Biochemist: How does a binder grip a mostly helical surface where charged side chains, which prefer water, lie among greasy ones? Our target is a bacterial HPt domain-containing protein, and the binder is a nanobody.

Target: MSVETSTVESVLNLAEAMSNLDGDTELLQEIMEIFLETAEGQLAAIQSGIEAGDVKQVAVDAHGMKGGASNFCARNFVNCALKLELKAKEGNLDGAQELLDNMQEAFRELQEVATFINWDEVEKNWNN

Starting nanobody: EVQLVESGGGVVQPGGSLRLSCAASGFTISSYLMYWYRQAAGIERELIAAIFTSHLTYYVDSVKGRFTISRDNSENTMYLQMNSLRAEDTGLYYCARLDKFPRKPNYNVEEFASWGQGTLVTVSS

In silico complex, binder last:
Amino acid sequence: MSVETSTVESVLNLAEAMSNLDGDTELLQEIMEIFLETAEGQLAAIQSGIEAGDVKQVAVDAHGMKGGASNFCARNFVNCALKLELKAKEGNLDGAQELLDNMQEAFRELQEVATFINWDEVEKNWNN
Amino acid sequence: EVQLVESGGGVVQPGGSLRLSCAASGFTISSYLMYWYRQAAGIERELIAAIFTSHLTYYVDSVKGRFTISRDNSENTMYLQMNSLRAEDTGLYYCARLDKFPRKPNYNVEEFASWGQGTLVTVSS
Repeated sequence: MSVETSTVESVLNLAEAMSNLDGDTELLQEIMEIFLETAEGQLAAIQSGIEAGDVKQVAVDAHGMKGGASNFCARNFVNCALKLELKAKEGNLDGAQELLDNMQEAFRELQEVATFINWDEVEKNWNN
Repeated sequence: EVQLVESGGGVVQPGGSLRLSCAASGFTISSYLMYWYRQAAGIERELIAAIFTSHLTYYVDSVKGRFTISRDNSENTMYLQMNSLRAEDTGLYYCARLDKFPRKPNYNVEEFASWGQGTLVTVSS
């Protein structure tokens, strides 16, 4: 079996994110850093909301994380957050723990990939 | 107690192959981002490959197509298969585990890692 080297691009569409931000590499880096710095606390808040049965808190927090991650085109995380948001908006949290577990797994992958981003190369690729 | 023990280094001719092992104890290797770094004399350690908690892998350009990182969860061991070795591959090879992500992403993840002792690879022409 051929082992394709997985890359940053398999988790983050940085070319699309740069296009959406009109090539503002510093802004892209800043919004990603803020998201990564705050995400564990936000995921913990969602966990607490599920345990408390607080559908409104879960929906609001999942929506916020979806929006944050959309800015840097982390498609898998965004899709996971959307599924949880929609579940909570239905007014029930049946199966929400599994959806949060999927979000946490997607976040871990994003954390790992982010440590390999070469921001100088991202900017260089945009400017060519 | 977290321990990482590299082995498999040795002397090899250019074009040869070696397989390095990183035996882990005190933690489950598949639960952490794991790295291979190398250090040539007089140079800072450089990342050469990583294996994610998922199936994803990462290689620097200088080793792509020649080196393969893998792990065996039943042996709690990470490997580096090195093929088509060159003189510039000579160095001390370390495995490392990322202990905790920095509060903000930064490019110097080495400050947050646990390291093995290294195994020496010599590619002599």

Structural biologist: Every structure and outcome here is computed rather than measured. Numbering is sequential along each chain, not by an antibody scheme. Mutated residues are the binder's, and the partners they touch are the target's.

Biochemist: Leu56 in CDR2 rests against target Glu109. With leucine 56 to aspartate, is binding tightened or loosened?

Structural biologist: Loosened, by the look of the prediction. No reliable pose emerges, but a carboxylate beside Glu109 would plausibly be repelled.

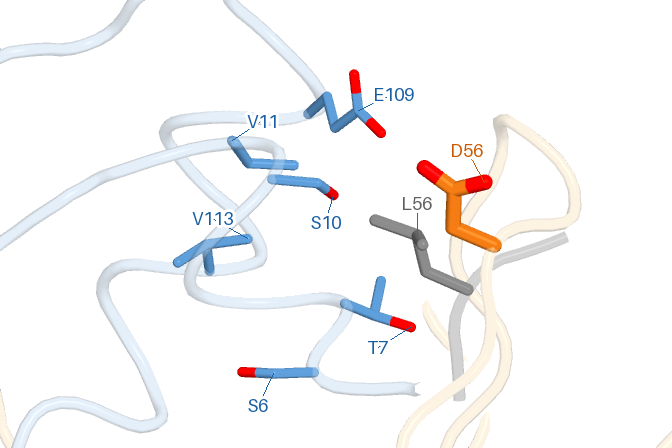
Leucine 56 to aspartate near target Glu109 and Val113, with the old side chain gray, the new orange and target residues blue. Dashes in these pictures mark polar contacts in a single prediction; a bond that most other predictions lack is treated as absent in the text.

Biochemist: Phe52 touches Glu112, Val113 and Phe116, Tyr58 touches Phe116, and Lys104 has no steady partner. Predict the consequence of phenylalanine 52 to valine, tyrosine 58 to phenylalanine and lysine 104 to histidine.

Structural biologist: Probably weaker engagement. The modelled pose is uncertain, though altering two neighbours of Phe116 may contribute.

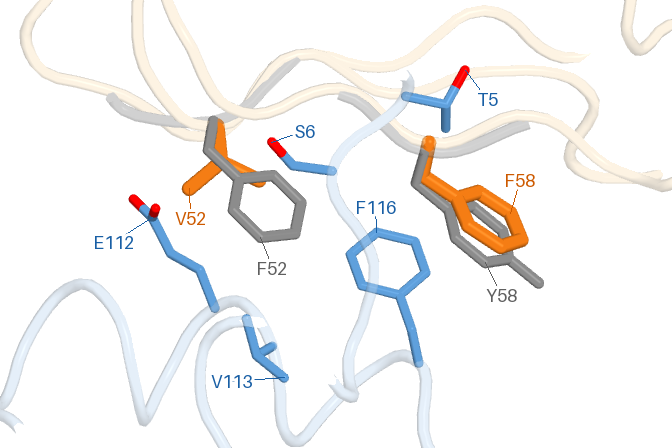
Phenylalanine 52 to valine and tyrosine 58 to phenylalanine, overlaid on the earlier pose near target Phe116.

Biochemist: In CDR3, Phe101 contacts Arg108, Gln111, Glu112 and Thr115, while binder Tyr107 and Val109 lack steady contacts. Is complex formation favoured by phenylalanine 101 to histidine, tyrosine 107 to valine and valine 109 to histidine?

Structural biologist: Disfavoured, in the prediction, with no dependable pose. The more polar histidine may cover Phe101's patch poorly.

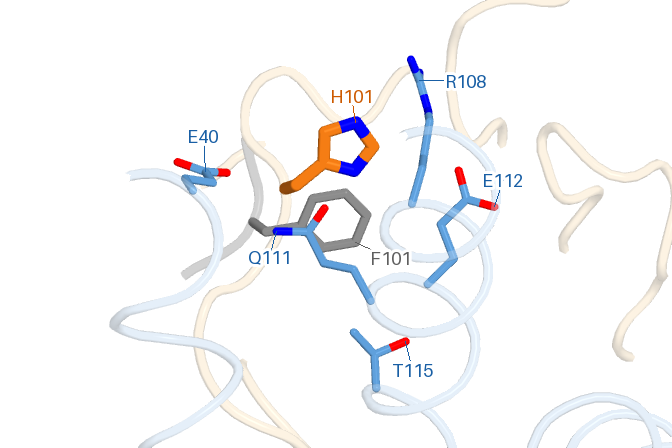
Phenylalanine 101 to histidine near target Arg108, Gln111 and Glu112.

Biochemist: Would phenylalanine 52 to threonine alone disrupt binding, given that ring's contacts with Glu112, Val113 and Phe116?

Structural biologist: No, it greatly enhances predicted binding, and this becomes the baseline. Thr52 keeps Glu112 and Phe116, while binder Leu33 now touches target Thr115 and binder Tyr35 hydrogen-bonds to it. Less bulk may let CDR1 settle closer, although the valine variant suggests that shrinking is no guarantee.

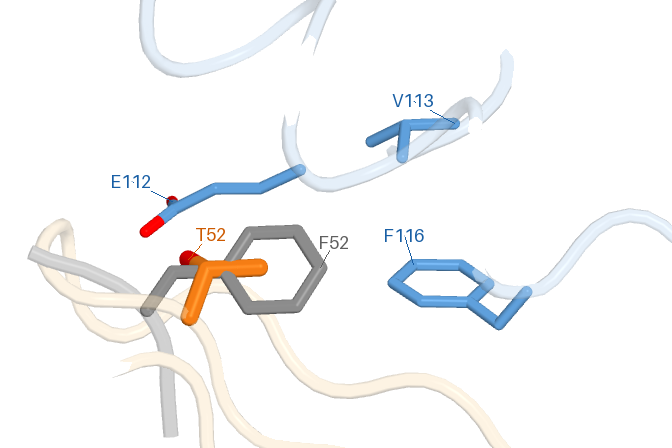
Phenylalanine 52 to threonine near target Glu112, Val113 and Phe116.

Biochemist: Tyr35 also touches Phe116, Thr57 grazes Val8, and Phe101 meets Arg108, Gln111 and Glu112. With tyrosine 35 to aspartate, threonine 57 to alanine and phenylalanine 101 to valine, does the binder hold on differently?

Structural biologist: Yes, it is predicted to lose much of its hold. It cannot be placed reliably, perhaps because two contacting rings disappear.

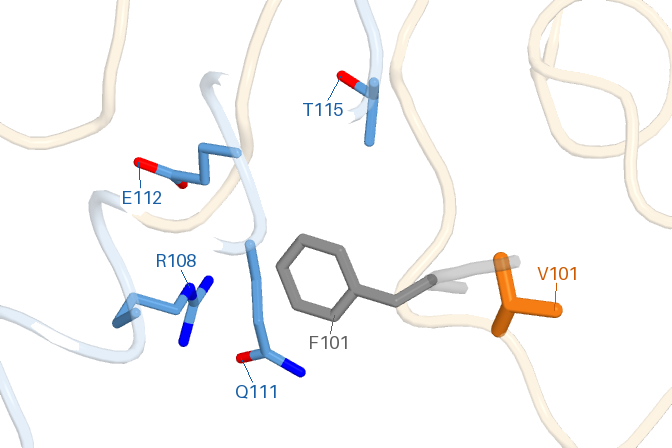
Phenylalanine 101 to valine, overlaid on the earlier pose near target Gln111 and Glu112.

Biochemist: I only have budget for variants that improve binding. Does leucine 33 to aspartate, with tyrosine 58 to arginine and proline 105 to leucine, qualify? Leu33 touches Glu112 and Thr115, Tyr58 touches Phe116, and Pro105 meets Gln29, Glu33 and Trp119.

Structural biologist: It doesn't; predicted binding falls sharply, leaving no trustworthy pose. Putting charges into packed positions is probably costly, especially an acid beside Glu112.

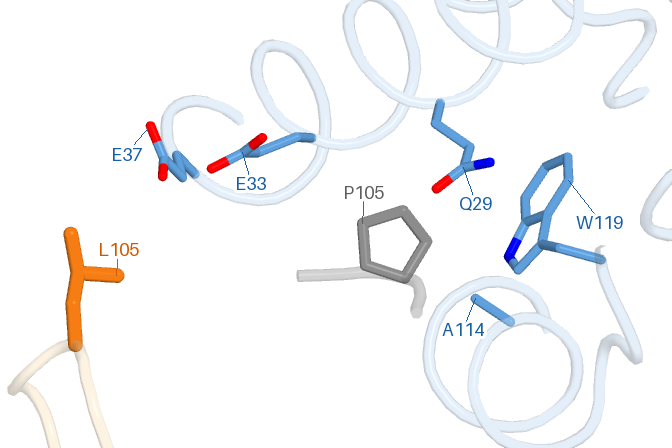
Proline 105 to leucine, overlaid on the earlier pose near target Glu33 and Trp119.

Biochemist: Ser31's backbone hydrogen-bonds to Arg108, and Leu56 now lies against Ser6, Thr7 and Val8. Do serine 31 to tryptophan and leucine 56 to threonine tighten or loosen binding?

Structural biologist: They loosen it considerably in the model. Trp31 has no steady partner. Thr56 loses Val8 but hydrogen-bonds to Glu109, and binder Thr57 gains a backbone bond with Ser6. Those additions apparently cannot repay the losses.

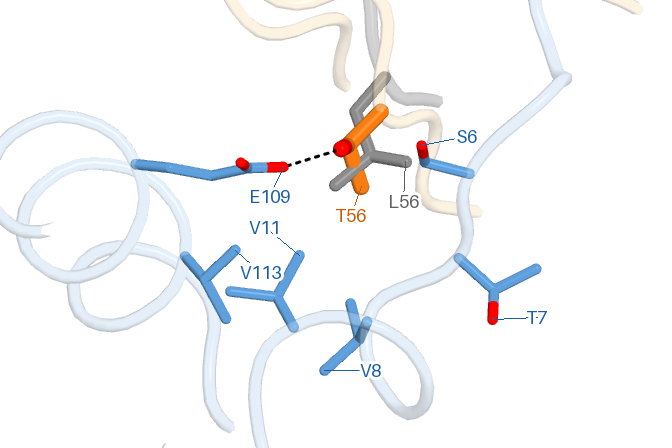
Leucine 56 to threonine near target Ser6, Val8 and Glu109.

Biochemist: Thr52 contacts Glu112 and Phe116, Leu98 brushes Thr115, and Tyr107 hydrogen-bonds to Thr115's backbone. What follows from threonine 52 to asparagine, leucine 98 to aspartate and tyrosine 107 to phenylalanine?

Structural biologist: Much weaker engagement is expected. Without a credible pose, contacts cannot say which mutation is responsible.

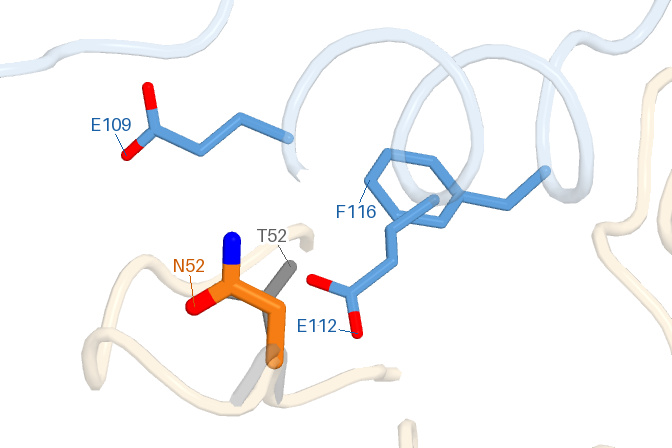
Threonine 52 to asparagine, overlaid on the earlier pose near target Glu112 and Phe116.

Biochemist: Leu56 touches Ser6, Thr7 and Val8; Pro105 touches Gln29 and Glu33, and its backbone hydrogen-bonds to Trp119. Do leucine 56 to isoleucine and proline 105 to threonine favour or disfavour the complex?

Structural biologist: They favour it, as computed, and both enter the baseline. Ile56 retains Thr7 and Val8, while Thr105 trades the Trp119 bond for hydrogen bonds to Gln29 and Glu33. Its hydroxyl may suit those polar partners, but neither mutation is isolated.

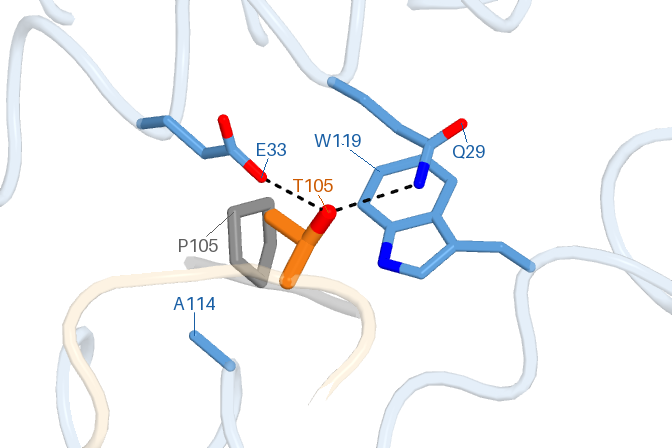
Proline 105 to threonine near target Gln29, Glu33 and Trp119.

Biochemist: Thr105 has those bonds, and Thr52 and Tyr58 share Phe116. Does the hold change with threonine 52 to leucine, tyrosine 58 to leucine and threonine 105 to proline?

Structural biologist: Yes, the modelled hold is far weaker. Leu58 adds Met1 and Val3, but Leu52 loses Phe116, Pro105 only touches Glu33, and binder Leu33 and Tyr35 leave Thr115. That suggests a shifted fit.

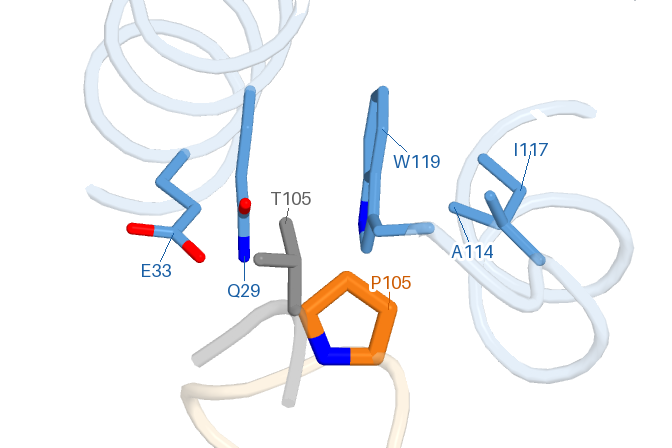
Threonine 105 to proline near target Gln29, Glu33 and Trp119.

Biochemist: Thr53 hydrogen-bonds to Glu112, Arg103 skims Glu33 and Glu37, and Thr105 bonds to Gln29 and Glu33. Does threonine 53 to valine, with arginine 103 to lysine and threonine 105 to histidine, merit my budget?

Structural biologist: It doesn't; computed binding goes down. Lys103 remains peripheral. Val53 and His105 keep their backbone hydrogen bonds but lack the side-chain ones, so the missing hydroxyls may matter.

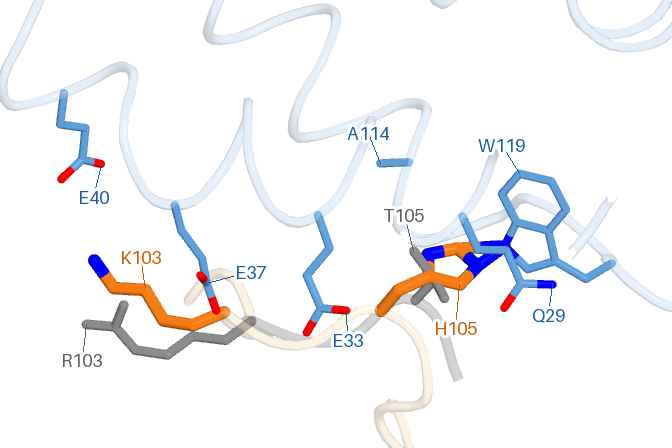
Threonine 105 to histidine and arginine 103 to lysine near target Glu33 and Glu37.

Biochemist: Asn106 only brushes Gln29, Glu33 and Trp119, which Thr105 contacts closely. With threonine 105 to proline and asparagine 106 to glycine, is binding tighter or looser?

Structural biologist: Seemingly neither in the prediction, so the baseline stays. Pro105 nestles against Met32, Glu33, Leu36 and Trp119, and Gly106 bonds backbone to backbone with Ala114. Losing Thr105's hydrogen bonds and Tyr107's grip on Thr115 may cancel those gains.

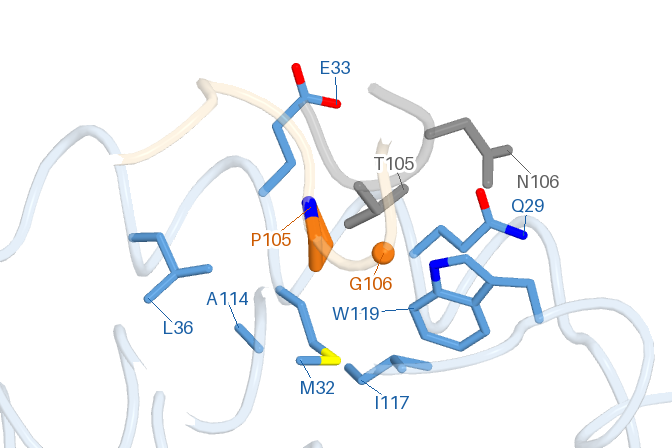
Threonine 105 to proline and asparagine 106 to glycine near target Ala114 and Trp119.

Biochemist: Ile56 touches Thr7 and Val8, Asn106 has those light contacts, and Tyr107 bonds to Thr115. Predict engagement after isoleucine 56 to arginine, asparagine 106 to glycine and tyrosine 107 to arginine.

Structural biologist: Probably far weaker, with no settled pose computed. Glycine is tolerated in the previous variant, so the long, charged arginines are likelier culprits.

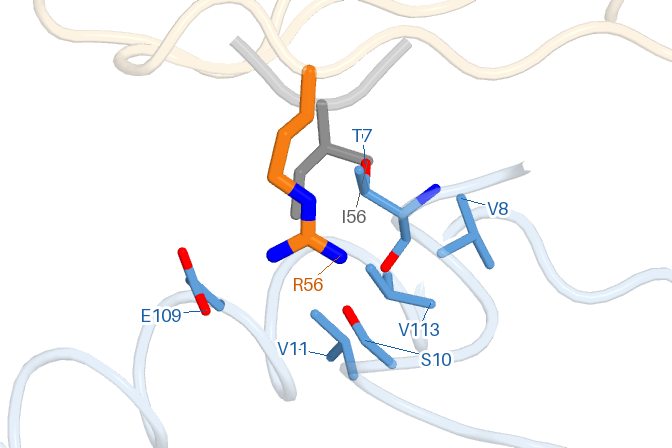
Isoleucine 56 to arginine, overlaid on the earlier pose near target Thr7 and Val8.

Biochemist: Thr52 and Tyr58 contact Phe116, and Phe101 meets Gln111 and Glu112. Is the complex favoured by threonine 52 to serine, tyrosine 58 to phenylalanine and phenylalanine 101 to tryptophan?

Structural biologist: Strongly disfavoured, the prediction says. Both rings keep their partners and binder Leu33 gains Phe116, but Ser52 loses Phe116 and Ile56 loses Thr7. Threonine's methyl may matter, though these contacts hardly explain so large a drop.

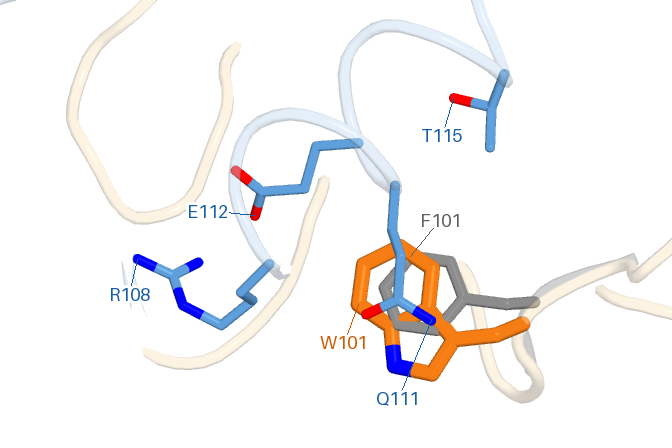
Phenylalanine 101 to tryptophan near target Gln111 and Glu112.

Biochemist: Tyr35 and Leu98 contact Thr115, while Lys104 grazes Glu33. Would tyrosine 35 to arginine, leucine 98 to phenylalanine and lysine 104 to tyrosine disrupt binding?

Structural biologist: Yes, predicted binding is badly disrupted. Arg35 and Phe98 preserve their contacts, and Tyr104 adds Leu36 and Trp119. Yet Leu33 loses Thr115, Ile56 loses Thr7 and Thr105 loses its Gln29 bond, so the new side chains may unseat the binder.

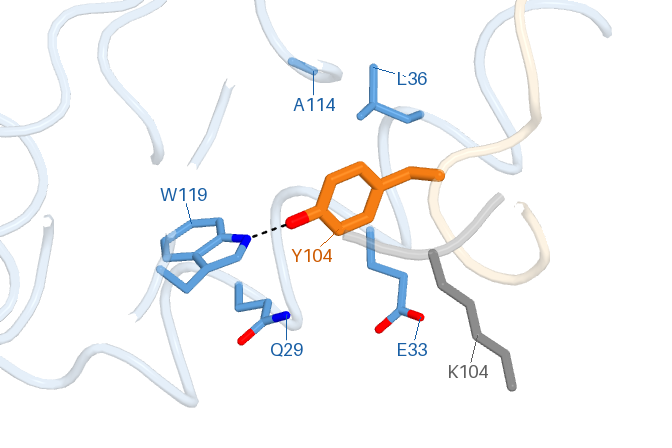
Lysine 104 to tyrosine near target Glu33, Leu36 and Trp119.

Biochemist: Leu33 sits against Glu112 and Thr115, and Tyr58 against Phe116. If we swap in leucine 33 to histidine and tyrosine 58 to phenylalanine, is the hold any different?

Structural biologist: Yes, it is expected to be far poorer, and the pose is unresolved. Histidine may be too polar there, but every variant with Phe58 fares worse, so either could contribute.

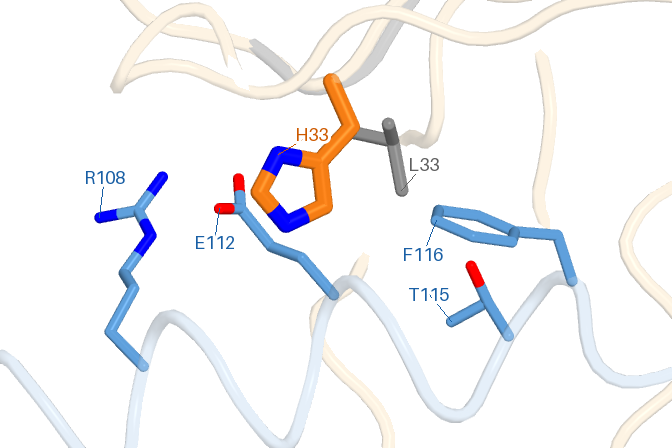
Leucine 33 to histidine, overlaid on the earlier pose near target Glu112 and Thr115.

Biochemist: Thr105 bonds to Gln29 and Glu33, Asn106 brushes both, and Tyr107 bonds to Thr115. Does threonine 105 to proline, with asparagine 106 to glycine and tyrosine 107 to glutamate, qualify for my budget?

Structural biologist: It qualifies; predicted binding goes up, making this the baseline. Pro105's packing and Gly106's Ala114 bond recur, and binder Arg103 gains a salt bridge with Glu33. Since proline and glycine alone change little, glutamate makes the difference in this setting. It scarcely reaches Thr115, so it may act indirectly, by positioning the loop.

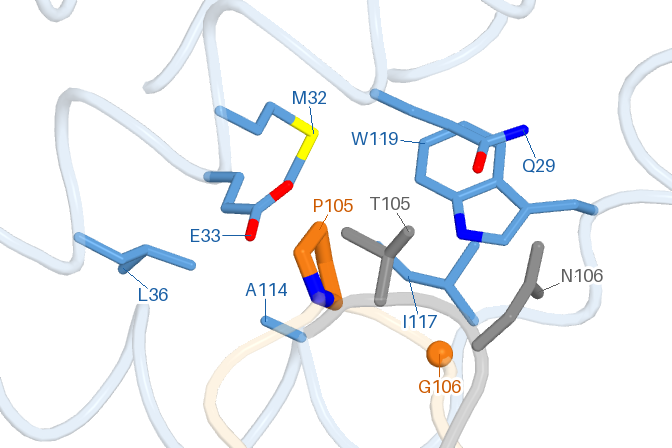
Threonine 105 to proline and asparagine 106 to glycine near target Met32, Leu36 and Ala114.

Biochemist: Leu33 and Phe101 both touch Glu112 and Thr115, and Ser54 hydrogen-bonds to Glu109. Do leucine 33 to phenylalanine, serine 54 to aspartate and phenylalanine 101 to arginine tighten or loosen binding?

Structural biologist: They loosen it greatly in the model, which finds no convincing pose. Crowding at binder position 33 or repulsion between Asp54 and Glu109 could contribute.

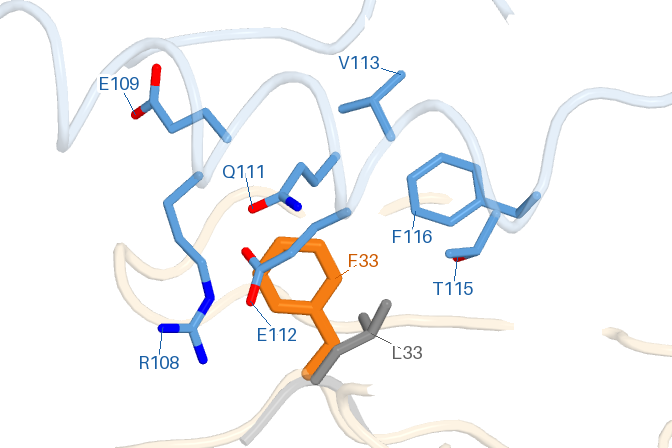
Leucine 33 to phenylalanine, overlaid on the earlier pose near target Glu112 and Thr115.

Biochemist: Which design ranks best overall?

Structural biologist: The one carrying phenylalanine 52 to threonine, leucine 56 to isoleucine, asparagine 106 to glycine and tyrosine 107 to glutamate. Its interface is confidently modelled, and its predicted binding is far better than the starting nanobody's.

Its sequence: EVQLVESGGGVVQPGGSLRLSCAASGFTISSYLMYWYRQAAGIERELIAAITTSHITYYVDSVKGRFTISRDNSENTMYLQMNSLRAEDTGLYYCARLDKFPRKPGENVEEFASWGQGTLVTVSS

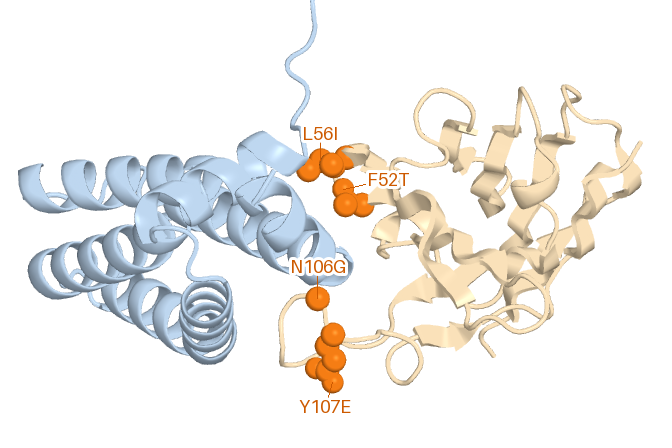
The whole complex, with the target pale blue, the binder pale orange and side chains differing from the start as orange spheres.

Biochemist: So what does this target want from a binder?

Structural biologist: The predictions favour surrounding target Phe116 with binder Leu47, Ala50, Tyr58 and a compact Thr52. Nonpolar Leu33 and Phe101 cover target Glu112 and Thr115, and aliphatic Ile56 meets the stretch around target Val8. Hydroxyls on binder Tyr35, Thr53 and Ser54 suit target Thr115, Glu112 and Glu109, respectively. In CDR3, they favour Pro105 against target Trp119 and Gly106 beside target Ala114, provided Glu107 accompanies them.

They argue against an acid at binder position 56 and a bulky ring at 52. More tentatively, since those mutations come in groups, they discourage charges at binder positions 33, 35, 54 and 58, and replacing Phe101.